Designing a minibinder against a metal-binding protein from Aquificota

A protein surface that mixes hydrophobic and charged side chains poses a double problem. A binder must cover the oily patches, yet give each polar group it buries a partner to replace the lost water. The target here, a metal-binding protein from Aquificota (possibly a single domain of it), presents such a surface across its strands, helices and loops. Every structure and effect below is a prediction, and none comes from a binding measurement.

Target sequence: MKYRKKGIKKEHHIIEEGEQLLNELVKNRLVKSVIPGRIKTTPKGKPGNPRLTYQYDTKSGAKLLLKKGSTVQEVFVITDDRESLRKFIEERFKS

Starting binder, 81 residues: QFKYALPLSNEEFVEAIRGQLESEKDYPDDDPEVVEWFRDFVFYYLRFRSKESQRIVLERLKKIGLPPKAIEGVERALRNQ

Predicted structure:
Amino acid sequence: MKYRKKGIKKEHHIIEEGEQLLNELVKNRLVKSVIPGRIKTTPKGKPGNPRLTYQYDTKSGAKLLLKKGSTVQEVFVITDDRESLRKFIEERFKS
Amino acid sequence: QFKYALPLSNEEFVEAIRGQLESEKDYPDDDPEVVEWFRDFVFYYLRFRSKESQRIVLERLKKIGLPPKAIEGVERALRNQ
């Protein structure tokens, strides 16, 4: 990703507004690794704080969705404890 | 700051790519943005790995349906680095 251009934040990194949320998951030992997926735009976006949704289990962890306004990013995580991760996300973003 | 470029096993990487392919199923296989994203992400993963690992992973990615233009782009980039 960095091999092609400077400023790869929008393509191969977590969107800046979501970095604190993912750092929180790492700090609380809910994930071991975070793999940024592609960043997309949705017409259904609402103003507000960034949010995470737990979408489905993967073999090595889970697939999450990160949303901020009209920006959506796929996020894949490696975790040993999907149940704790899912509960944390559901409790944190229940609204 | 959070670090996202952590070491992954080949299996974990292929699993992530398969997940991203599922999320892109509503786009044409030759969509330039999708092709570019897969090409760049896969090249970033493979560029410092052994040629054997590159071949094995690329073969797996072909089998799960990575766009042919992305495969071709990765192979070209690996040859030219």

The binder meets the target with an N-terminal loop and its first two helices. Each mutant carries one mutation in the binder and is compared with the template, the best design up to that point.

The E15L mutant shows poorer predicted binding. In the template, E15 on helix 1 lies against the target's T58, K59 and S60 loop, hydrogen bonding to both hydroxyl and backbone groups. Leucine can form none of these side-chain bonds, which is probably why the mutant cannot be placed reliably on the target.

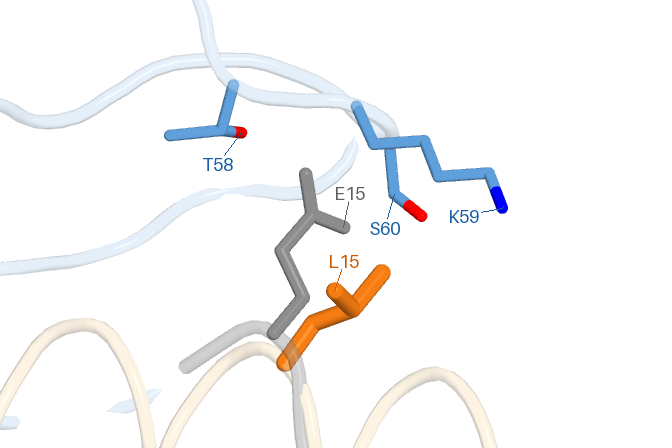
E15L beside target T58, K59 and S60, with the old side chain gray, the new one orange and target residues blue. In every panel, a dashed line is a polar contact in that particular model; the discussion ignores those that don't recur across predictions.

Q1Y probably impairs binding severely. Q1, at the tip of the binder's loop, only grazes target N23, and with tyrosine there the complex has no dependable geometry. So faint an original contact does not explain so large a loss.

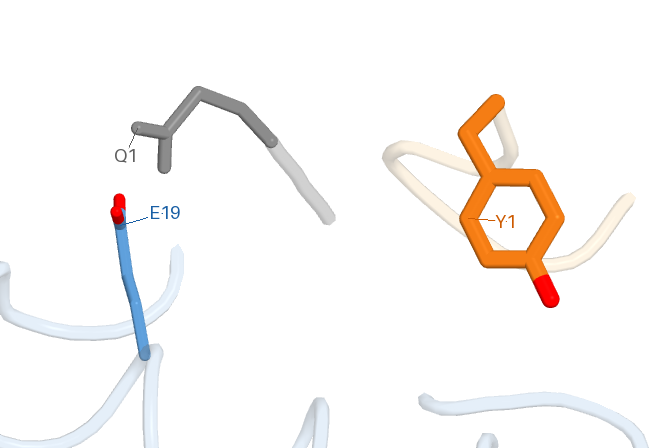
Q1Y near target E19, with the mutant laid onto the template's pose.

The W37H mutant's predicted affinity for the target falls sharply. W37 on helix 2 rests its broad indole ring against target G37 and R38. Histidine is smaller and more polar, so it presumably covers this stretch poorly, and no trustworthy binding mode emerges.

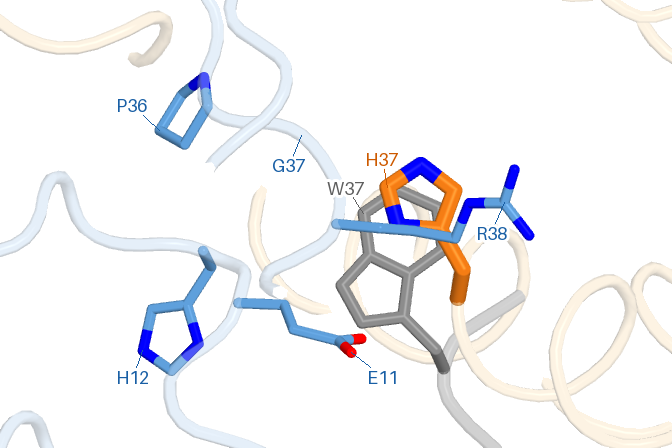
W37H with target E11, H12, P36, G37 and R38.

The E24D mutant is expected to gain affinity for the target. Aspartate, on helix 1, retains the glutamate's salt bridges to target R38 and K40 and its packing against R38. The difference appears next door, where binder S23 gains hydrogen bonds to target K63 and E74. A side chain shorter by one methylene may let the helix settle more favorably while preserving the charge pairing. This mutant becomes the template.

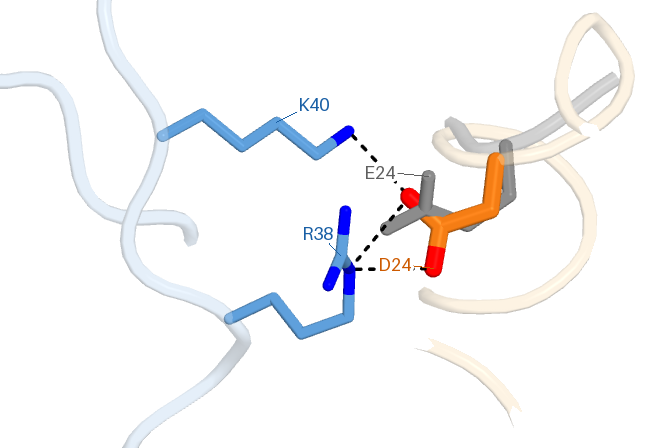
E24D with target R38 and K40.

Introducing F41Y into the binder decreases its predicted affinity. F41 on helix 2 packs against target H12 and I35. Tyrosine keeps H12 and hydrogen bonds to the backbone of target P36, but leaves I35, and the binder shifts. Binder Q20 gains a hydrogen bond to target E74, while binder E15 loses its bonds to target S60 and binder Y4 leaves P36. The new bonds may not repay the disturbance elsewhere.

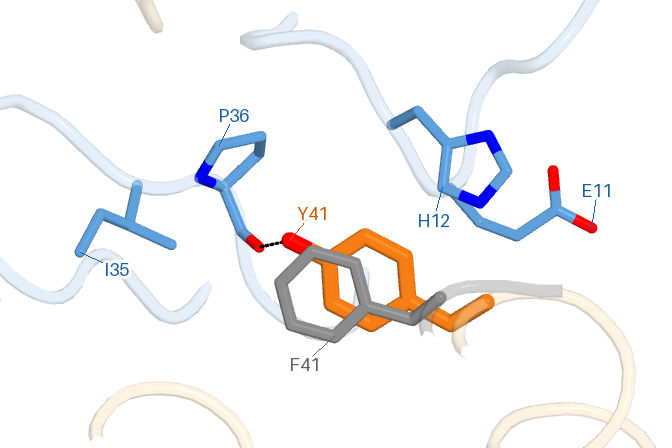
F41Y with target E11, H12, I35 and P36.

With L8I, predicted binding goes up. Both isomers pack from the binder's loop against target I35, and the only other change is that binder F2 loses touch with target I14. The contacts do not account for the gain, although a β-branched side chain might steady an extended loop. L8I joins E24D in the template.

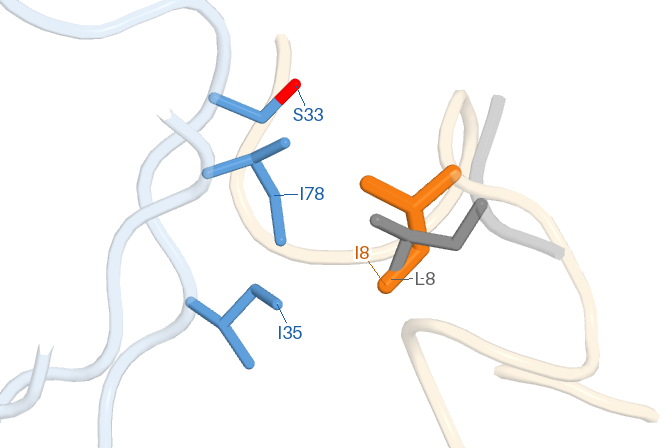
L8I with target S33, I35 and I78.

The Q20E mutant shows far poorer binding in the prediction, with no well-defined position on the target. Q20 on helix 1 hydrogen bonds to the backbone of target R38 and packs against R38 and F76. Glutamate has nearly the same shape, but it cannot donate a hydrogen bond and brings a negative charge near target E74. Either change could be responsible.

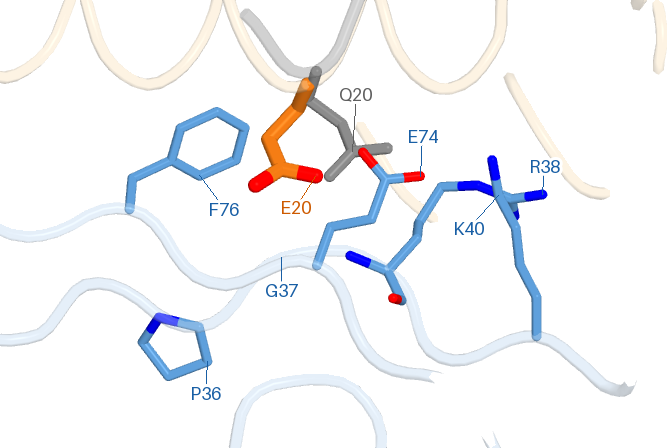
Q20E, laid onto the template's pose, with target P36, G37, R38, K40, E74 and F76.

Q20H probably weakens binding greatly as well, again leaving the binder's placement uncertain. Histidine can donate and accept hydrogen bonds, but its rigid ring has a different reach from glutamine. Polarity alone seems insufficient to reproduce the fit between the target's R38 backbone and F76.

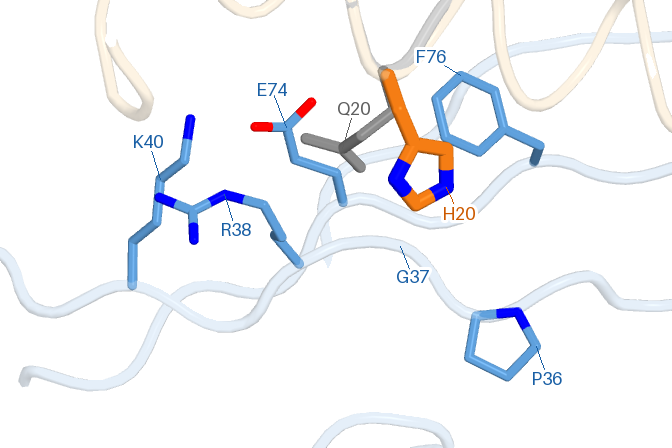
Q20H, laid onto the template's pose, with target P36, G37, R38, K40, E74 and F76.

The F41R mutant's computed affinity for the target increases. Arginine gives up the phenylalanine's contact with target I35, keeps H12 and hydrogen bonds to the P36 backbone. Tyrosine did the same and fared worse, so these contacts cannot be the whole explanation. Here, however, the binder stays in place, perhaps because the flexible side chain reaches P36 without strain. Binder L6 gains packing and a backbone hydrogen bond with target K32, and binder F2 regains target I14, while binder Y4, D24 and W37 each shed some packing. The template now carries E24D, L8I and F41R.

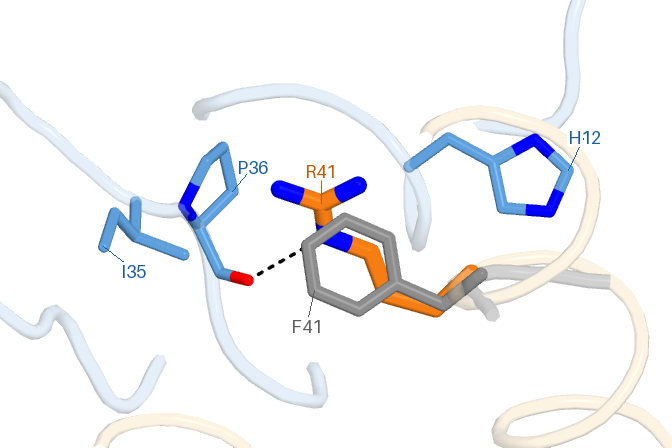
F41R with target H12, I35 and P36.

The D24R mutant is expected to lose much of the template's affinity. D24 pairs with target R38 and K40, despite the like charge of target E74 nearby. Arginine instead pairs with target E11 in a shifted complex. Binder I8 moves from target I35 to K32 and I78, and binder E12 forms a salt bridge with K32, but binder L6 and E15 lose hydrogen bonds to target S33 and K59, respectively. Repulsion from the target's basic pair plausibly drives the move.

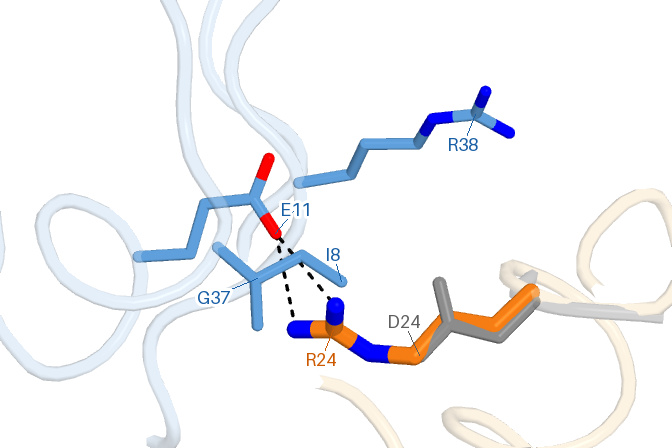
D24R with target I8, E11, G37 and R38, the old binder laid onto the new pose.

Introducing G19P greatly decreases the binder's predicted affinity. G19 on helix 1 barely reaches target Y56 and F76, whereas proline packs against target T58 and F76. The binder shifts, with the same exchange of contacts along its loop and helix 1 as in D24R. Proline adds bulk and lacks the backbone NH that a helix uses, so it may crowd the target or distort the helix.

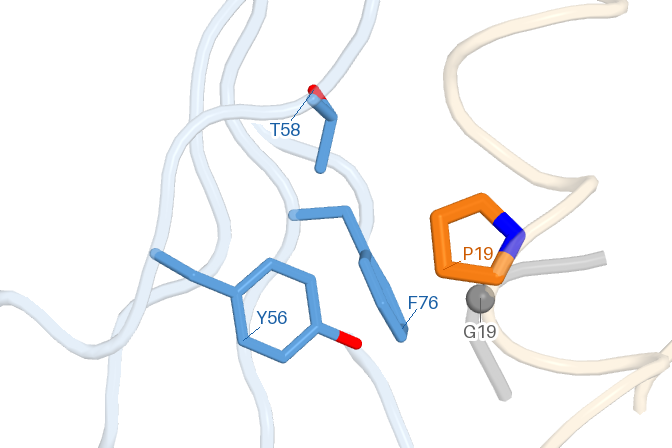
G19P with target Y56, T58 and F76.

With E36K, predicted binding goes down steeply. E36 on helix 2 packs against target K9 and forms a salt bridge with it. Lysine finds a new partner in target E11, but now faces a like charge in K9, and binder D40 also ends up near E11. These repulsions probably outweigh the replacement salt bridge.

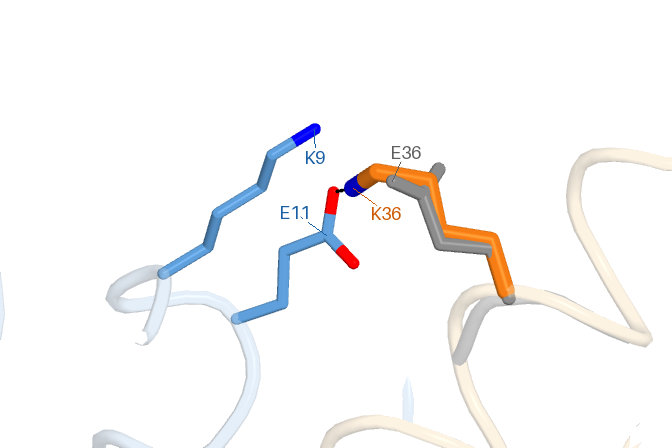
E36K with target K9 and E11.

The E15T mutant shows much poorer predicted binding, and its pose cannot be trusted. Threonine offers a hydroxyl, but it is uncharged and probably too short to replace the glutamate's bonds to target S60 and the backbone of K59 and S60. Together with E15L, this suggests that the target loop needs both reach and a strong hydrogen-bond acceptor.

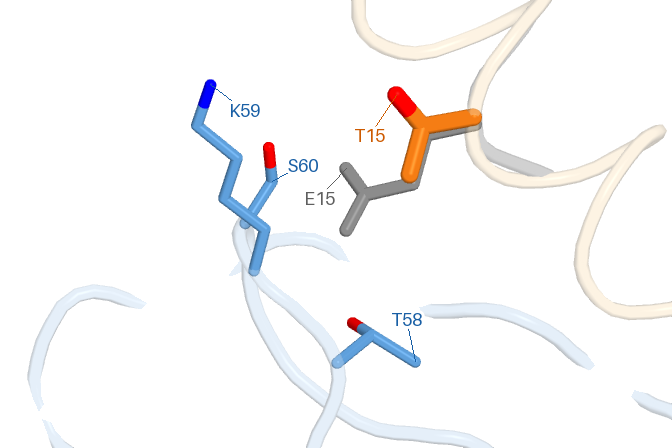
E15T, laid onto the template's pose, with target T58, K59 and S60.

Q20R probably impairs binding severely. In the present template, Q20 hydrogen bonds to target E74 as well as the R38 backbone. Arginine keeps contact with target F76 but turns to E11 for a salt bridge, bonds to the P36 backbone and packs against G37. The binder slides into the arrangement seen with D24R and G19P. Since an acid, a ring and a long base all fare badly here, the site appears to select glutamine's particular length and neutral amide.

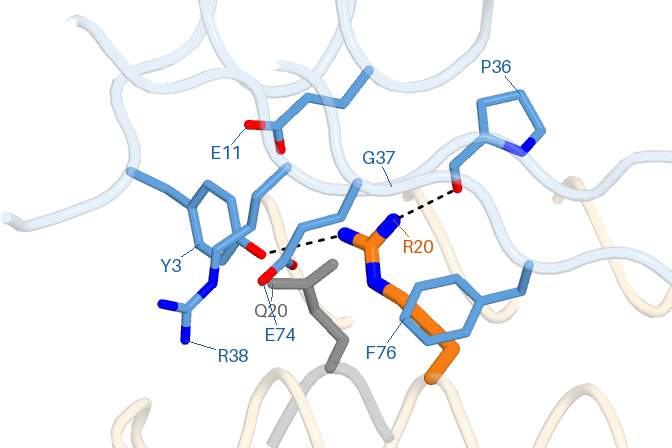
Q20R with target Y3, E11, P36, G37, R38, E74 and F76.

The D24E mutant's predicted affinity drops sharply, and no reliable complex is found. This mutation restores the starting residue and keeps the charge that pairs with target R38 and K40, so side-chain length is the likely problem. Glutamate did form those salt bridges in the starting design. With L8I and F41R present, the interface may be less tolerant of the extra methylene.

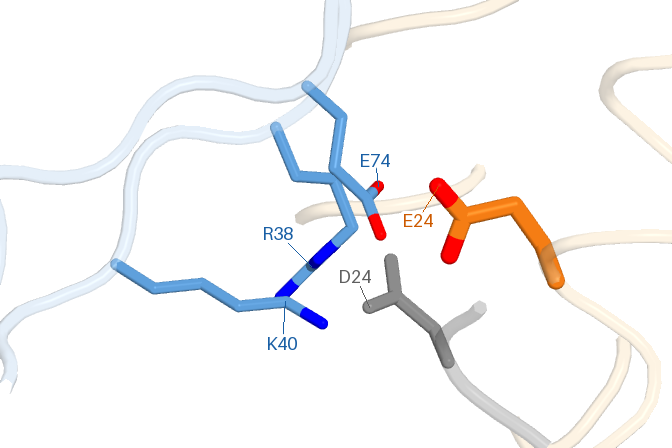
D24E with target R38, K40 and E74.

The E12F mutant is expected to lose a great deal of affinity. E12 on helix 1 packs against target I78, while phenylalanine spreads over target S33, I35, F76, V77 and I78. Elsewhere, binder W37 loses its hydrogen bond to the backbone of target E11. The broader hydrophobic contact does not explain the loss, though the ring may wedge into a space too tight for it.

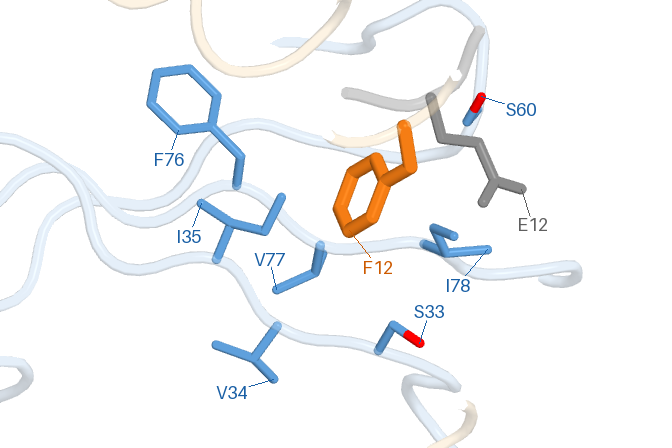
E12F with target S33, V34, I35, S60, F76, V77 and I78.

Introducing Q1K markedly decreases predicted affinity. Q1 now hydrogen bonds to target E19, and lysine replaces this with packing and a salt bridge, which looks favorable locally. Far away, however, binder E36 loses its salt bridge to target K9. That loss may contribute, but as with Q1Y, the contacts at position 1 leave the size of the effect unexplained.

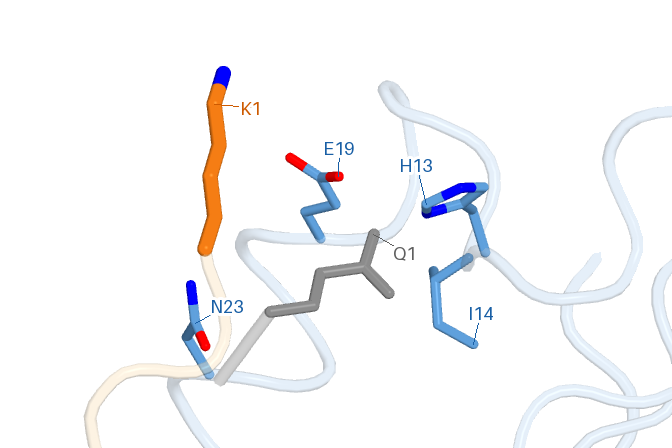
Q1K with target H13, I14, E19 and N23.

With D24V, predicted binding goes down a long way, and the binder has no convincing pose. Valine cannot form the aspartate's salt bridges to target R38 and K40, and it is also a poor helix former. Across all the residues tried, position 24 seems to need a side chain that is both short and acidic.

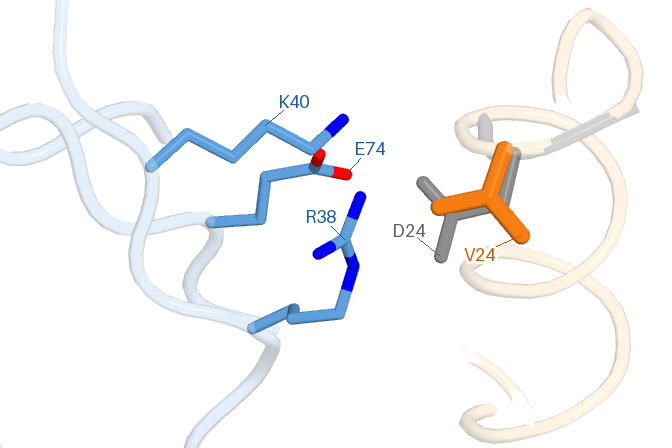
D24V, laid onto the template's pose, with target R38, K40 and E74.

The E12D mutant shows essentially unchanged binding in the prediction. Aspartate still packs against target I78 and adds a hydrogen bond to S60, and binder Q1 gains contact with target I14. Against this, binder E15 loses packing on S60 and binder E36 loses its salt bridge to target K9. The gains and losses appear to cancel, and the template keeps E12.

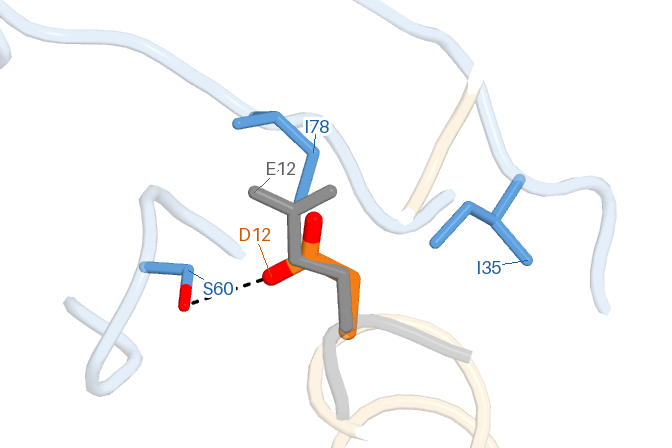
E12D with target I35, S60 and I78.

The best design overall therefore carries L8I, E24D and F41R. It has a confidently modelled interface and is predicted to bind far better than the starting binder.

Final sequence: QFKYALPISNEEFVEAIRGQLESDKDYPDDDPEVVEWFRDRVFYYLRFRSKESQRIVLERLKKIGLPPKAIEGVERALRNQ

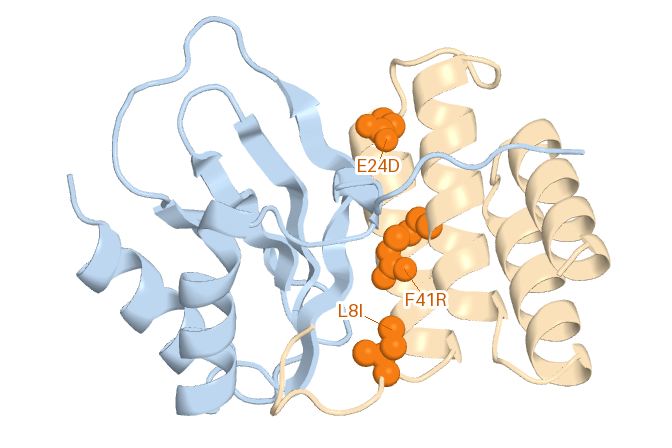
The final complex, with the target pale blue, the binder pale orange and the side chains that differ from the start as orange spheres.

Against this target, the predictions favor modest hydrophobic packing surrounded by precisely sized polar groups. In the binder's loop, isoleucine at position 8 covers target I35, F2 packs against target I14, L22, N23 and V34, and L6 bonds through its backbone to target K32 and S33. Glutamine is preferred at position 1, for unclear reasons.

On helix 1, the predictions favor glutamate at 15 for the target's K59 and S60 loop, glutamine at 20 for the R38 backbone and E74, and aspartate at 24 for R38 and K40. A16 packs against target I35 and F76, S23 bonds to target K63 and E74, and position 12 accepts either acid. On helix 2, they favor an acid at 36 facing target K9, tryptophan at 37 over target G37 and R38, and arginine at 41 reaching the target's P36 backbone.

The changes to avoid are charge reversal at 24 or 36, a longer or nonpolar residue at 24, proline at 19, an aromatic ring at 12, and substitutes that lack the reach or bonding pattern of binder E15, Q20 or W37. In these models, a new local contact is worth little if it displaces the rest of the interface.